Designing a nanobody against a putative pterin-4-alpha-carbinolamine dehydratase

The target is a putative bacterial pterin-4-alpha-carbinolamine dehydratase, or possibly one domain of it.

Target sequence: MTTELLSDEQIATALQDLPDWTRSGDEISRTVQAESFPAAIALVDRVAEAAERAGHHPDIDIRWRTVTFTLSTHSAGGLTGRDIDLARQIDELAR

Starting nanobody, numbered sequentially along the chain: QVQLQESGGGLVQAGGSLRLSCAASEHADSILLMGWFRQAPGKEREFVAAIYWSGGDTYYADSVKGRFTISRDNAKRTQYLQMSSLKPEDTAVYYCAALIRHSGGGSSYSALYWGQGTQVTVSS

The predicted pose of the binder on its target:
Amino acid sequence: MTTELLSDEQIATALQDLPDWTRSGDEISRTVQAESFPAAIALVDRVAEAAERAGHHPDIDIRWRTVTFTLSTHSAGGLTGRDIDLARQIDELAR
Amino acid sequence: QVQLQESGGGLVQAGGSLRLSCAASEHADSILLMGWFRQAPGKEREFVAAIYWSGGDTYYADSVKGRFTISRDNAKRTQYLQMSSLKPEDTAVYYCAALIRHSGGGSSYSALYWGQGTQVTVSS
Repeated sequence: MTTELLSDEQIATALQDLPDWTRSGDEISRTVQAESFPAAIALVDRVAEAAERAGHHPDIDIRWRTVTFTLSTHSAGGLTGRDIDLARQIDELAR
Repeated sequence: QVQLQESGGGLVQAGGSLRLSCAASEHADSILLMGWFRQAPGKEREFVAAIYWSGGDTYYADSVKGRFTISRDNAKRTQYLQMSSLKPEDTAVYYCAALIRHSGGGSSYSALYWGQGTQVTVSS
């Protein structure tokens, strides 16, 4: 379990493997355009299940079939390995 | 803790109507979206209808368009599914779903919540 804040270098390294994710300050985010609104909801459902298993949850915004996931570890005041791990899981679910 | 309370299921003849309700507990201050999914025996759970809480935009599965109407009452934190012209194919357990944003201490996250389900049975 990786609850320590990541350095800027660690974050940059991790994001090399997460090209669809963008960093803004203490957050990373990805926007997914689903094929349809039902597909967007199905994606959110799968992500919610993964988040529950991880004990770590994204902020989710859904606008029609466009879904934005935002990750941060607010208790640590920034980005941790939990954010990176869940981002990878979201990528697998969004394929 | 968010809890969803469903009601309104039952047995109805084909061509009939039912109204489902689902209320979110007071701890669900930031409802983003509510809706319904259904699952018939031996089938995967499928989307039925949803309503975006801000603005009230609605979405429907093709199989229910024109027959089902989803609505909300912001003050009661309750969504409703009016089901009309019911067919035997509509028989399923109907699950209330809610996407809730939680905020506190300068942070936020979203979680998807499910009700326990209510049985709708449409006899031919």

Nothing here is measured: every structure and every effect on binding is a model's prediction.

The first step is Y109->K, in the nanobody's CDR3. For this variant, predicted binding to the target probably deteriorates. Y109 rests against the target's loop residue H57, and with lysine the model finds no reliable docking. A flexible, charged chain is likely a poor substitute for a ring beside histidine. The starting design remains the template, the best design so far and the base for each new mutation.

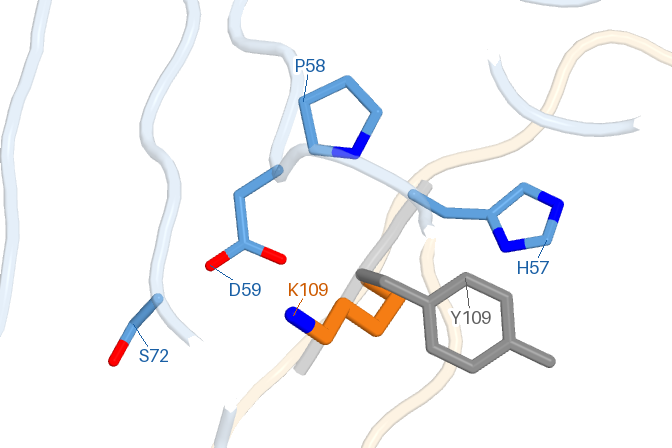
Y109->K near the target's H57, P58, D59 and S72, with the old side chain gray, the new one orange and target residues blue. Dashes in these pictures mark polar contacts in a single prediction; some don't hold up in repeat predictions, and the text doesn't count them.

L99->F, also in CDR3, appears in the model to impair binding. L99 lies against I60 on a target strand, and the phenylalanine variant has no dependable placement. Both side chains are hydrophobic, so the difficulty may be the ring's size and rigidity. The template keeps leucine.

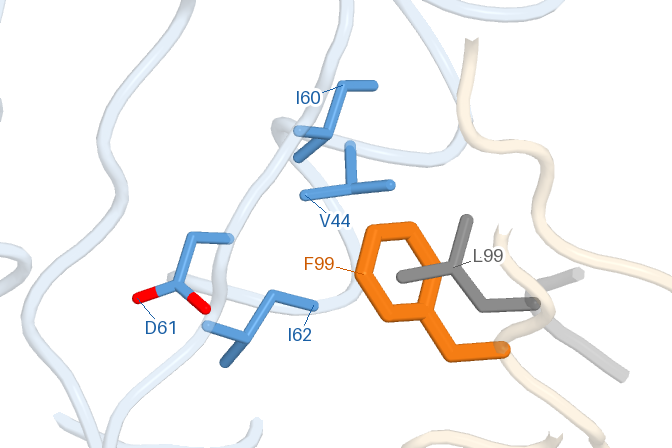
L99->F beside the target's V44, I60, D61 and I62.

Computed for S103->R in CDR3: tighter binding to the target. Neither serine nor arginine holds a steady contact here, so the contacts do not explain the gain. One possibility is a longer-range attraction to the acidic D59 and D61, which the nanobody's R101 already engages. R103 enters the template.

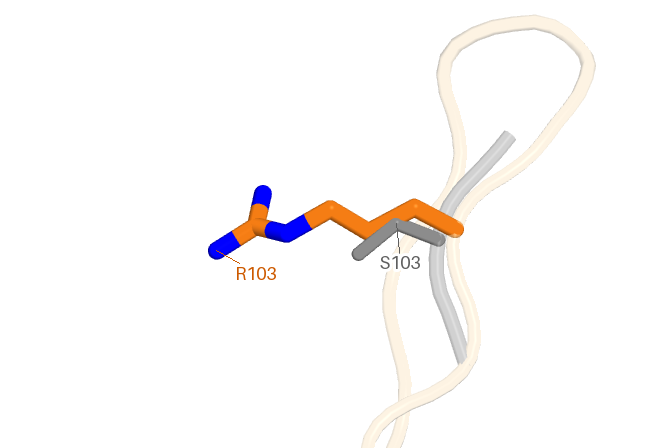
S103->R, with no target residue near enough to be drawn.

For the S110->P variant, another CDR3 change, modelled binding probably deteriorates sharply. S110 is closely fitted to the target: its backbone hydrogen-bonds to that of P58, it also bonds to D59 and the I60 backbone, and it sits against D59 and I60. The variant has no trustworthy pose. Proline lacks both a hydroxyl and a backbone NH, and so probably cannot sustain this network. Serine stays.

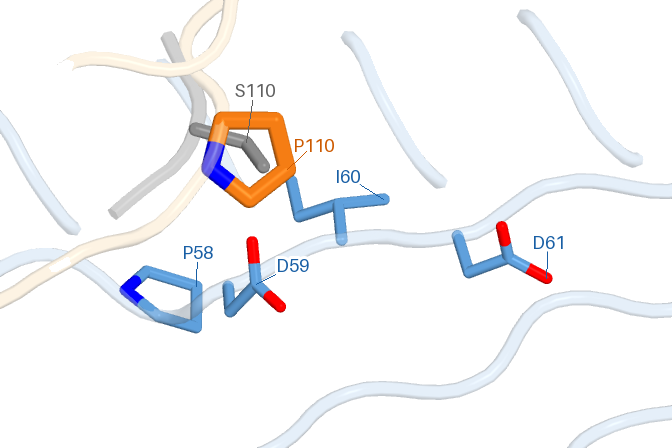
S110->P laid onto the template's pose, with the target's P58, D59, I60 and D61.

S110->Y, at the same position, is predicted to impair binding severely. Again no reliable complex forms to replace serine's hydrogen bonds. Tyrosine has a backbone NH and a hydroxyl, but carries the hydroxyl at the far end of a large ring. Together, the two substitutions suggest that this site needs a residue both small and able to bond at close range. The template is unchanged.

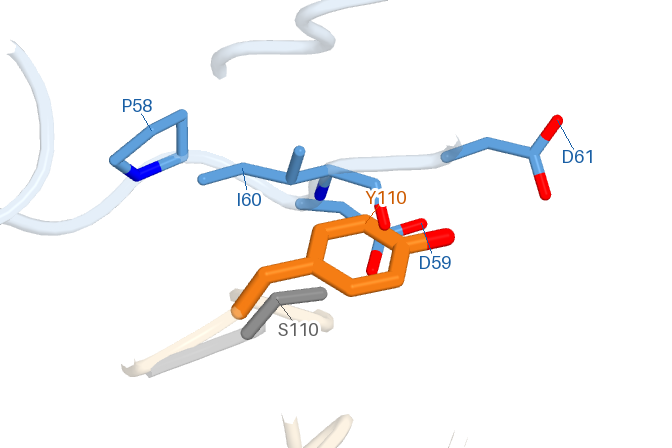
S110->Y laid onto the template's pose, with the target's P58, D59, I60 and D61.

Computed for S108->G with L112->T, both in CDR3: much weaker binding. S108 only grazes the target's D59 and H74, while L112 leans on the helix at V44 and D45. The variant cannot be placed with confidence. Glycine may loosen the loop, and threonine offers less hydrophobic surface, but the paired test cannot separate these effects. Neither mutation is kept.

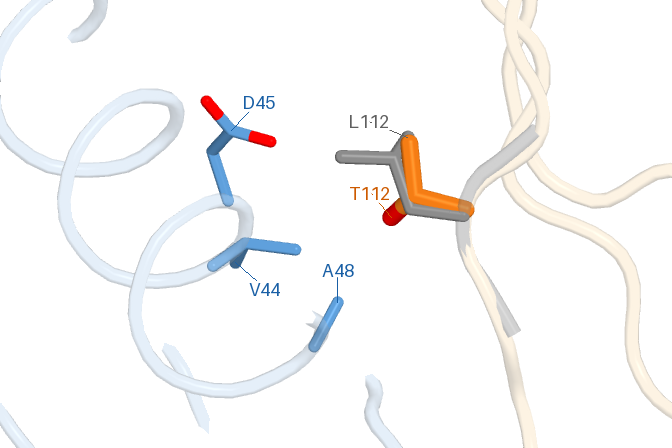
L112->T laid onto the template's pose, with the target's V44, D45 and A48.

For the Y59->D variant, in CDR2, predicted binding probably deteriorates a great deal. The nanobody's Y59 meets the target's aromatic F37 and W64, and with aspartate the docking becomes uncertain. Ring contact is removed, and a negative charge is set beside a nonpolar patch, where shedding water would be costly. Either could contribute. The template keeps tyrosine.

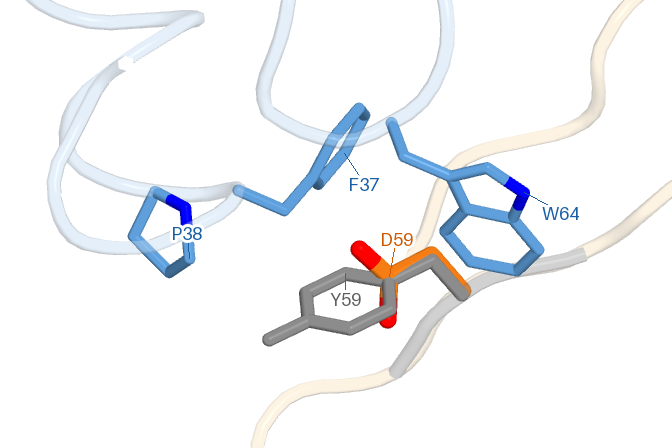
Y59->D laid onto the template's pose, with the target's F37, P38 and W64.

L99->V with S107->P, a CDR3 pair, appears in the model to impair binding heavily. In this template L99 lightly touches the target's V44, I60 and I62, and S107 rests on H74. No credible pose emerges for the variant. Valine may fall short of the hydrophobic patch, or proline may bend the loop away from H74. Both are discarded.

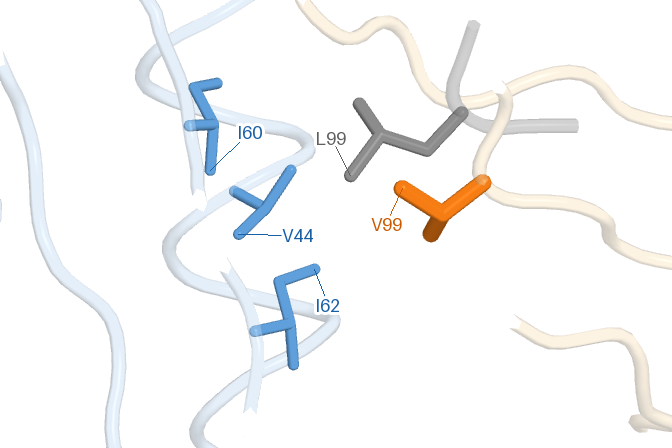
L99->V beside the target's V44, I60 and I62.

Computed for Y109->K, now on the template carrying R103: far weaker binding. As before, tyrosine lies against the target's H57 and the lysine variant has no reliable docking. Since arginine helps at position 103, this result suggests that positive charge pays only in particular parts of CDR3. Y109 stays.

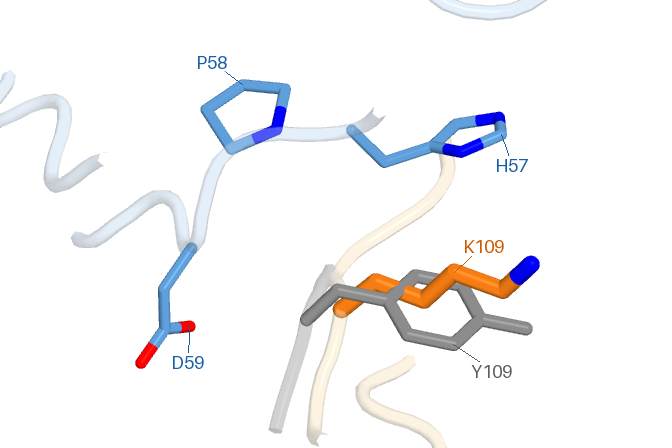
Y109->K beside the target's H57, P58 and D59.

For the variant with R101->K and G106->L, both in CDR3, modelled binding probably deteriorates. Lysine keeps arginine's salt bridge to the target's D59, and leucine, like glycine, merely brushes H74, so the contacts do not account for the loss. Arginine's broader hydrogen-bonding group or glycine's backbone freedom could matter. The template retains both original residues.

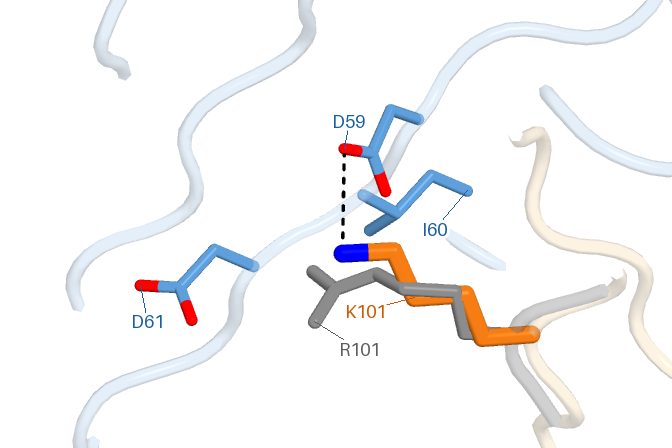
R101->K beside the target's D59, I60 and D61.

S108->G with Y109->F, at neighboring CDR3 positions, is predicted to impair binding greatly. The template's light touch from S108 on the target's D59 and H74, and its Y109 contact with H57, give way to an uncertain pose. Phenylalanine preserves the ring, and glycine at 108 features in both this and an earlier large loss. That casts suspicion on glycine, although it has not been tested alone. Neither mutation is adopted.

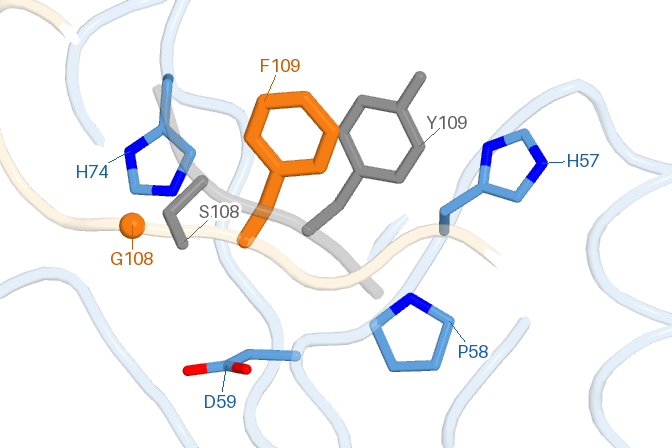
Y109->F and S108->G, with the target's H57, P58, D59 and H74.

Computed for S108->R in CDR3: tighter binding. Where serine hardly reaches the target, arginine lies along D59 and forms a salt bridge with it. Elsewhere, the nanobody's S107 loses its packing on H74 and its W114 loses its packing on D45. The new charge pair apparently outweighs those losses, and R108 joins the template.

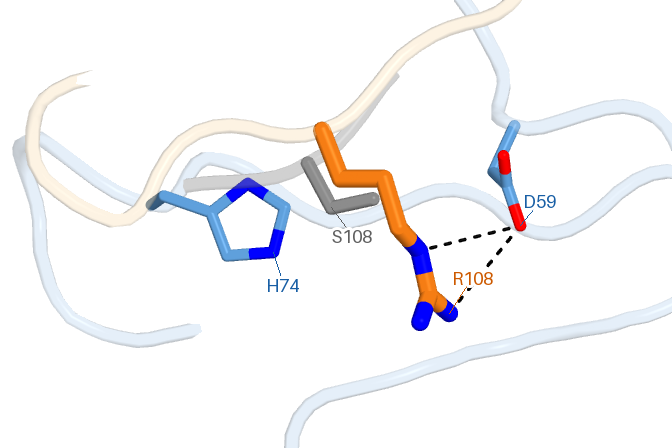
S108->R beside the target's D59 and H74.

For the L112->A variant, in CDR3, predicted binding probably deteriorates markedly. Leucine covers the target helix at V44 and D45, and with alanine the model cannot settle on a complex. This single mutation suggests that hydrophobic bulk at 112 is important, which also fits the earlier result involving threonine. Leucine stays.

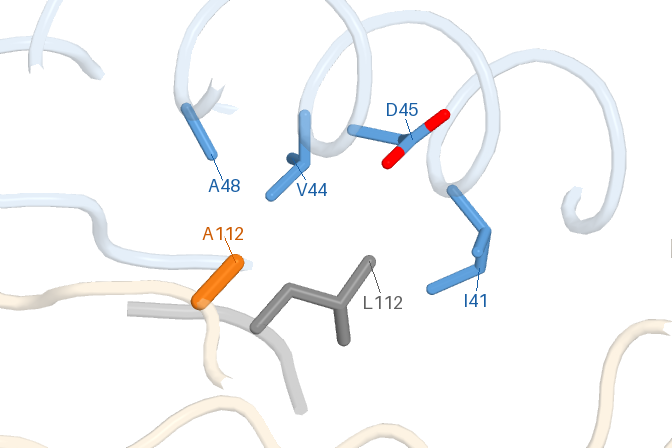
L112->A beside the target's I41, V44, D45 and A48.

L32->H in CDR1 with Y109->F in CDR3 appears in the model to impair binding. L32 scarcely meets the target's I60, whereas histidine hydrogen-bonds to the I62 backbone. F109 keeps the contact with H57. The nanobody also gains packing of Y59 on the target's F37 and of L99 on I60, plus a salt bridge from R101 to D61, while L112 loses V44. These mostly favorable changes do not explain the decline. The template stays as it is.

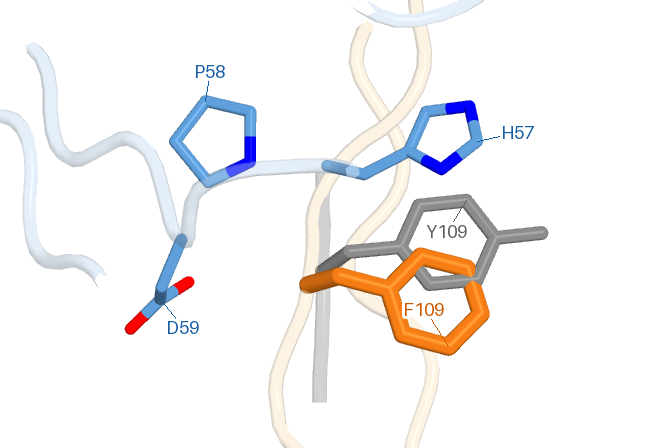
Y109->F beside the target's H57, P58 and D59.

Computed for Y52->F with Y59->G, both in CDR2: tighter binding. Y52 packs against the target's I62 and R63 and hydrogen-bonds to the W64 backbone. Phenylalanine gives up that bond but rests against W64 as well as I62 and R63. Position 59 goes from packing on W64 to barely reaching it. The nanobody's R101 gains a salt bridge to D61, and its W114 regains D45.

Removing one ring may let the other settle against W64, though neither mutation can be credited alone. Tyrosine at 59 is evidently dispensable in this setting, so the earlier trouble with aspartate may owe more to its charge. Both mutations enter the template.

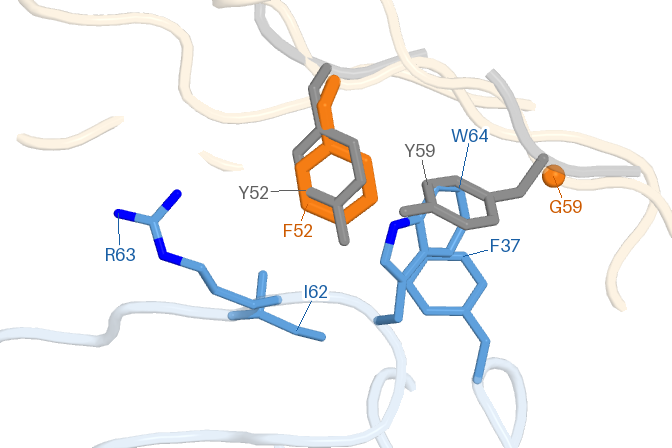
Y52->F and Y59->G, with the target's F37, I62, R63 and W64.

For L32->H with Y109->F, retried on this new template, predicted binding probably improves. In place of leucine's faint contact with the target's I60, H32 bonds to the I62 backbone, and this time also bonds to D61 and packs against I62. F109 stays on H57. The nanobody's L99 gains contact with V44 and I60, and R101 bonds to the I60 backbone, while F52 loses R63.

The same pair thus has opposite outcomes on two templates. The altered CDR2 may allow histidine to sit better against the strand, although the two mutations remain unseparated. Both are carried forward.

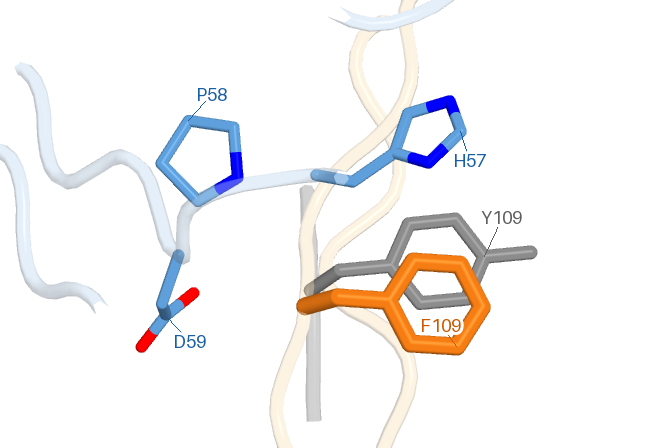
Y109->F beside the target's H57, P58 and D59.

R108->F in CDR3 appears in the model to impair binding. Phenylalanine still lies against the target's D59 but cannot form arginine's salt bridge. The nanobody's R103, which in this template also pairs with D59, loses its bridge too. Filling the space seems insufficient beside this carboxylate, and the template keeps arginine.

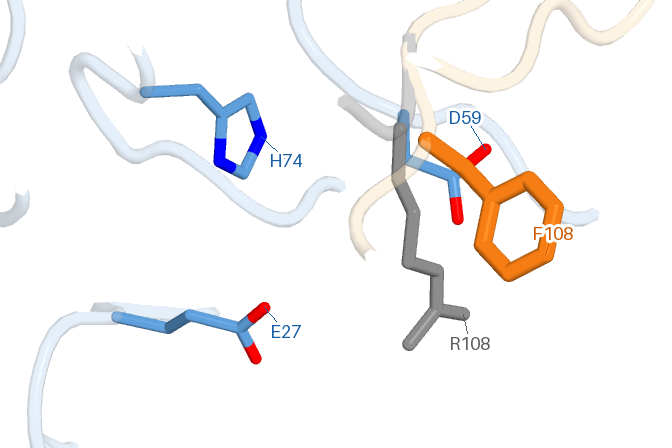
R108->F beside the target's E27, D59 and H74.

Computed for G59->M in CDR2 with S110->R in CDR3: much weaker binding. G59 only skims the target's F37 and W64, whereas S110 holds its hydrogen bonds to P58, D59 and I60. The variant has no dependable pose. Given the proline and tyrosine results, losing serine is the likelier cause, even with a positive replacement near D59, but methionine may contribute. Neither is kept.

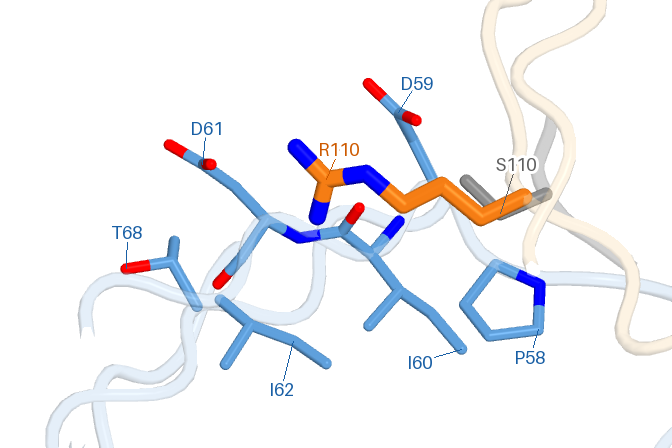
S110->R laid onto the template's pose, with the target's P58, D59, I60, D61, I62 and T68.

The best design overall carries L32->H, Y52->F, Y59->G, S103->R, S108->R and Y109->F. Its predicted binding is far better than that of the starting nanobody, and its interface is modelled with confidence.

Final sequence: QVQLQESGGGLVQAGGSLRLSCAASEHADSIHLMGWFRQAPGKEREFVAAIFWSGGDTGYADSVKGRFTISRDNAKRTQYLQMSSLKPEDTAVYYCAALIRHRGGGSRFSALYWGQGTQVTVSS

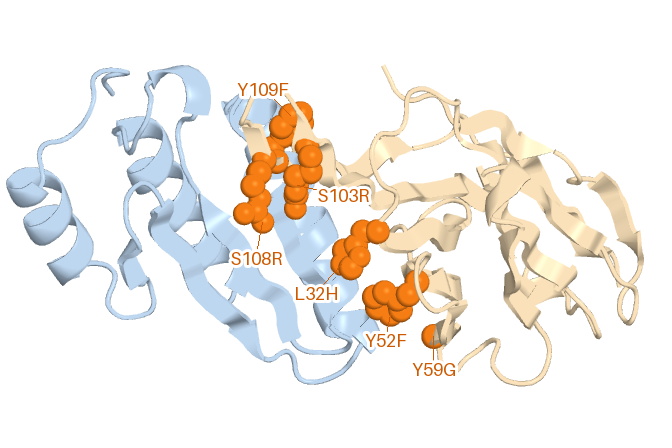
The whole final complex, with the target pale blue, the nanobody pale orange and the side chains that differ from the start as orange spheres.

The predictions favor a binder that meets the target's P58 to I62 stretch with close hydrogen bonds and well-placed positive charge. Serine at nanobody position 110 bonds to P58, D59 and I60, and every variant replacing it fares much worse. Arginines at 101, 103 and 108 pair with the target's D59, and R101 also reaches D61. Histidine at 32 adds bonds to D61 and I62, though its pairing with F109 helps only on the template with the altered CDR2.

Around this polar center, the predictions favor fitted hydrophobic side chains. The nanobody's L99 covers V44, I60 and I62, its L112 rests on the helix at D45 and A48, and an aromatic ring at 109 faces H57. Phenylalanine at 52, accompanied by glycine at 59, meets the target's F37, I62 and W64. The framework, untested by mutation, also takes part: the nanobody's F37 and F47 lie against I41, and its R45 pairs with the target's D45 and E49.

The predictions argue against proline or bulky residues at nanobody position 110, a smaller side chain at 112, phenylalanine at 99, lysine at 109, aspartate at 59, and trading the charge at 108 for a ring. Glycine at 108 is also suspect, though it is only ever tested alongside another mutation.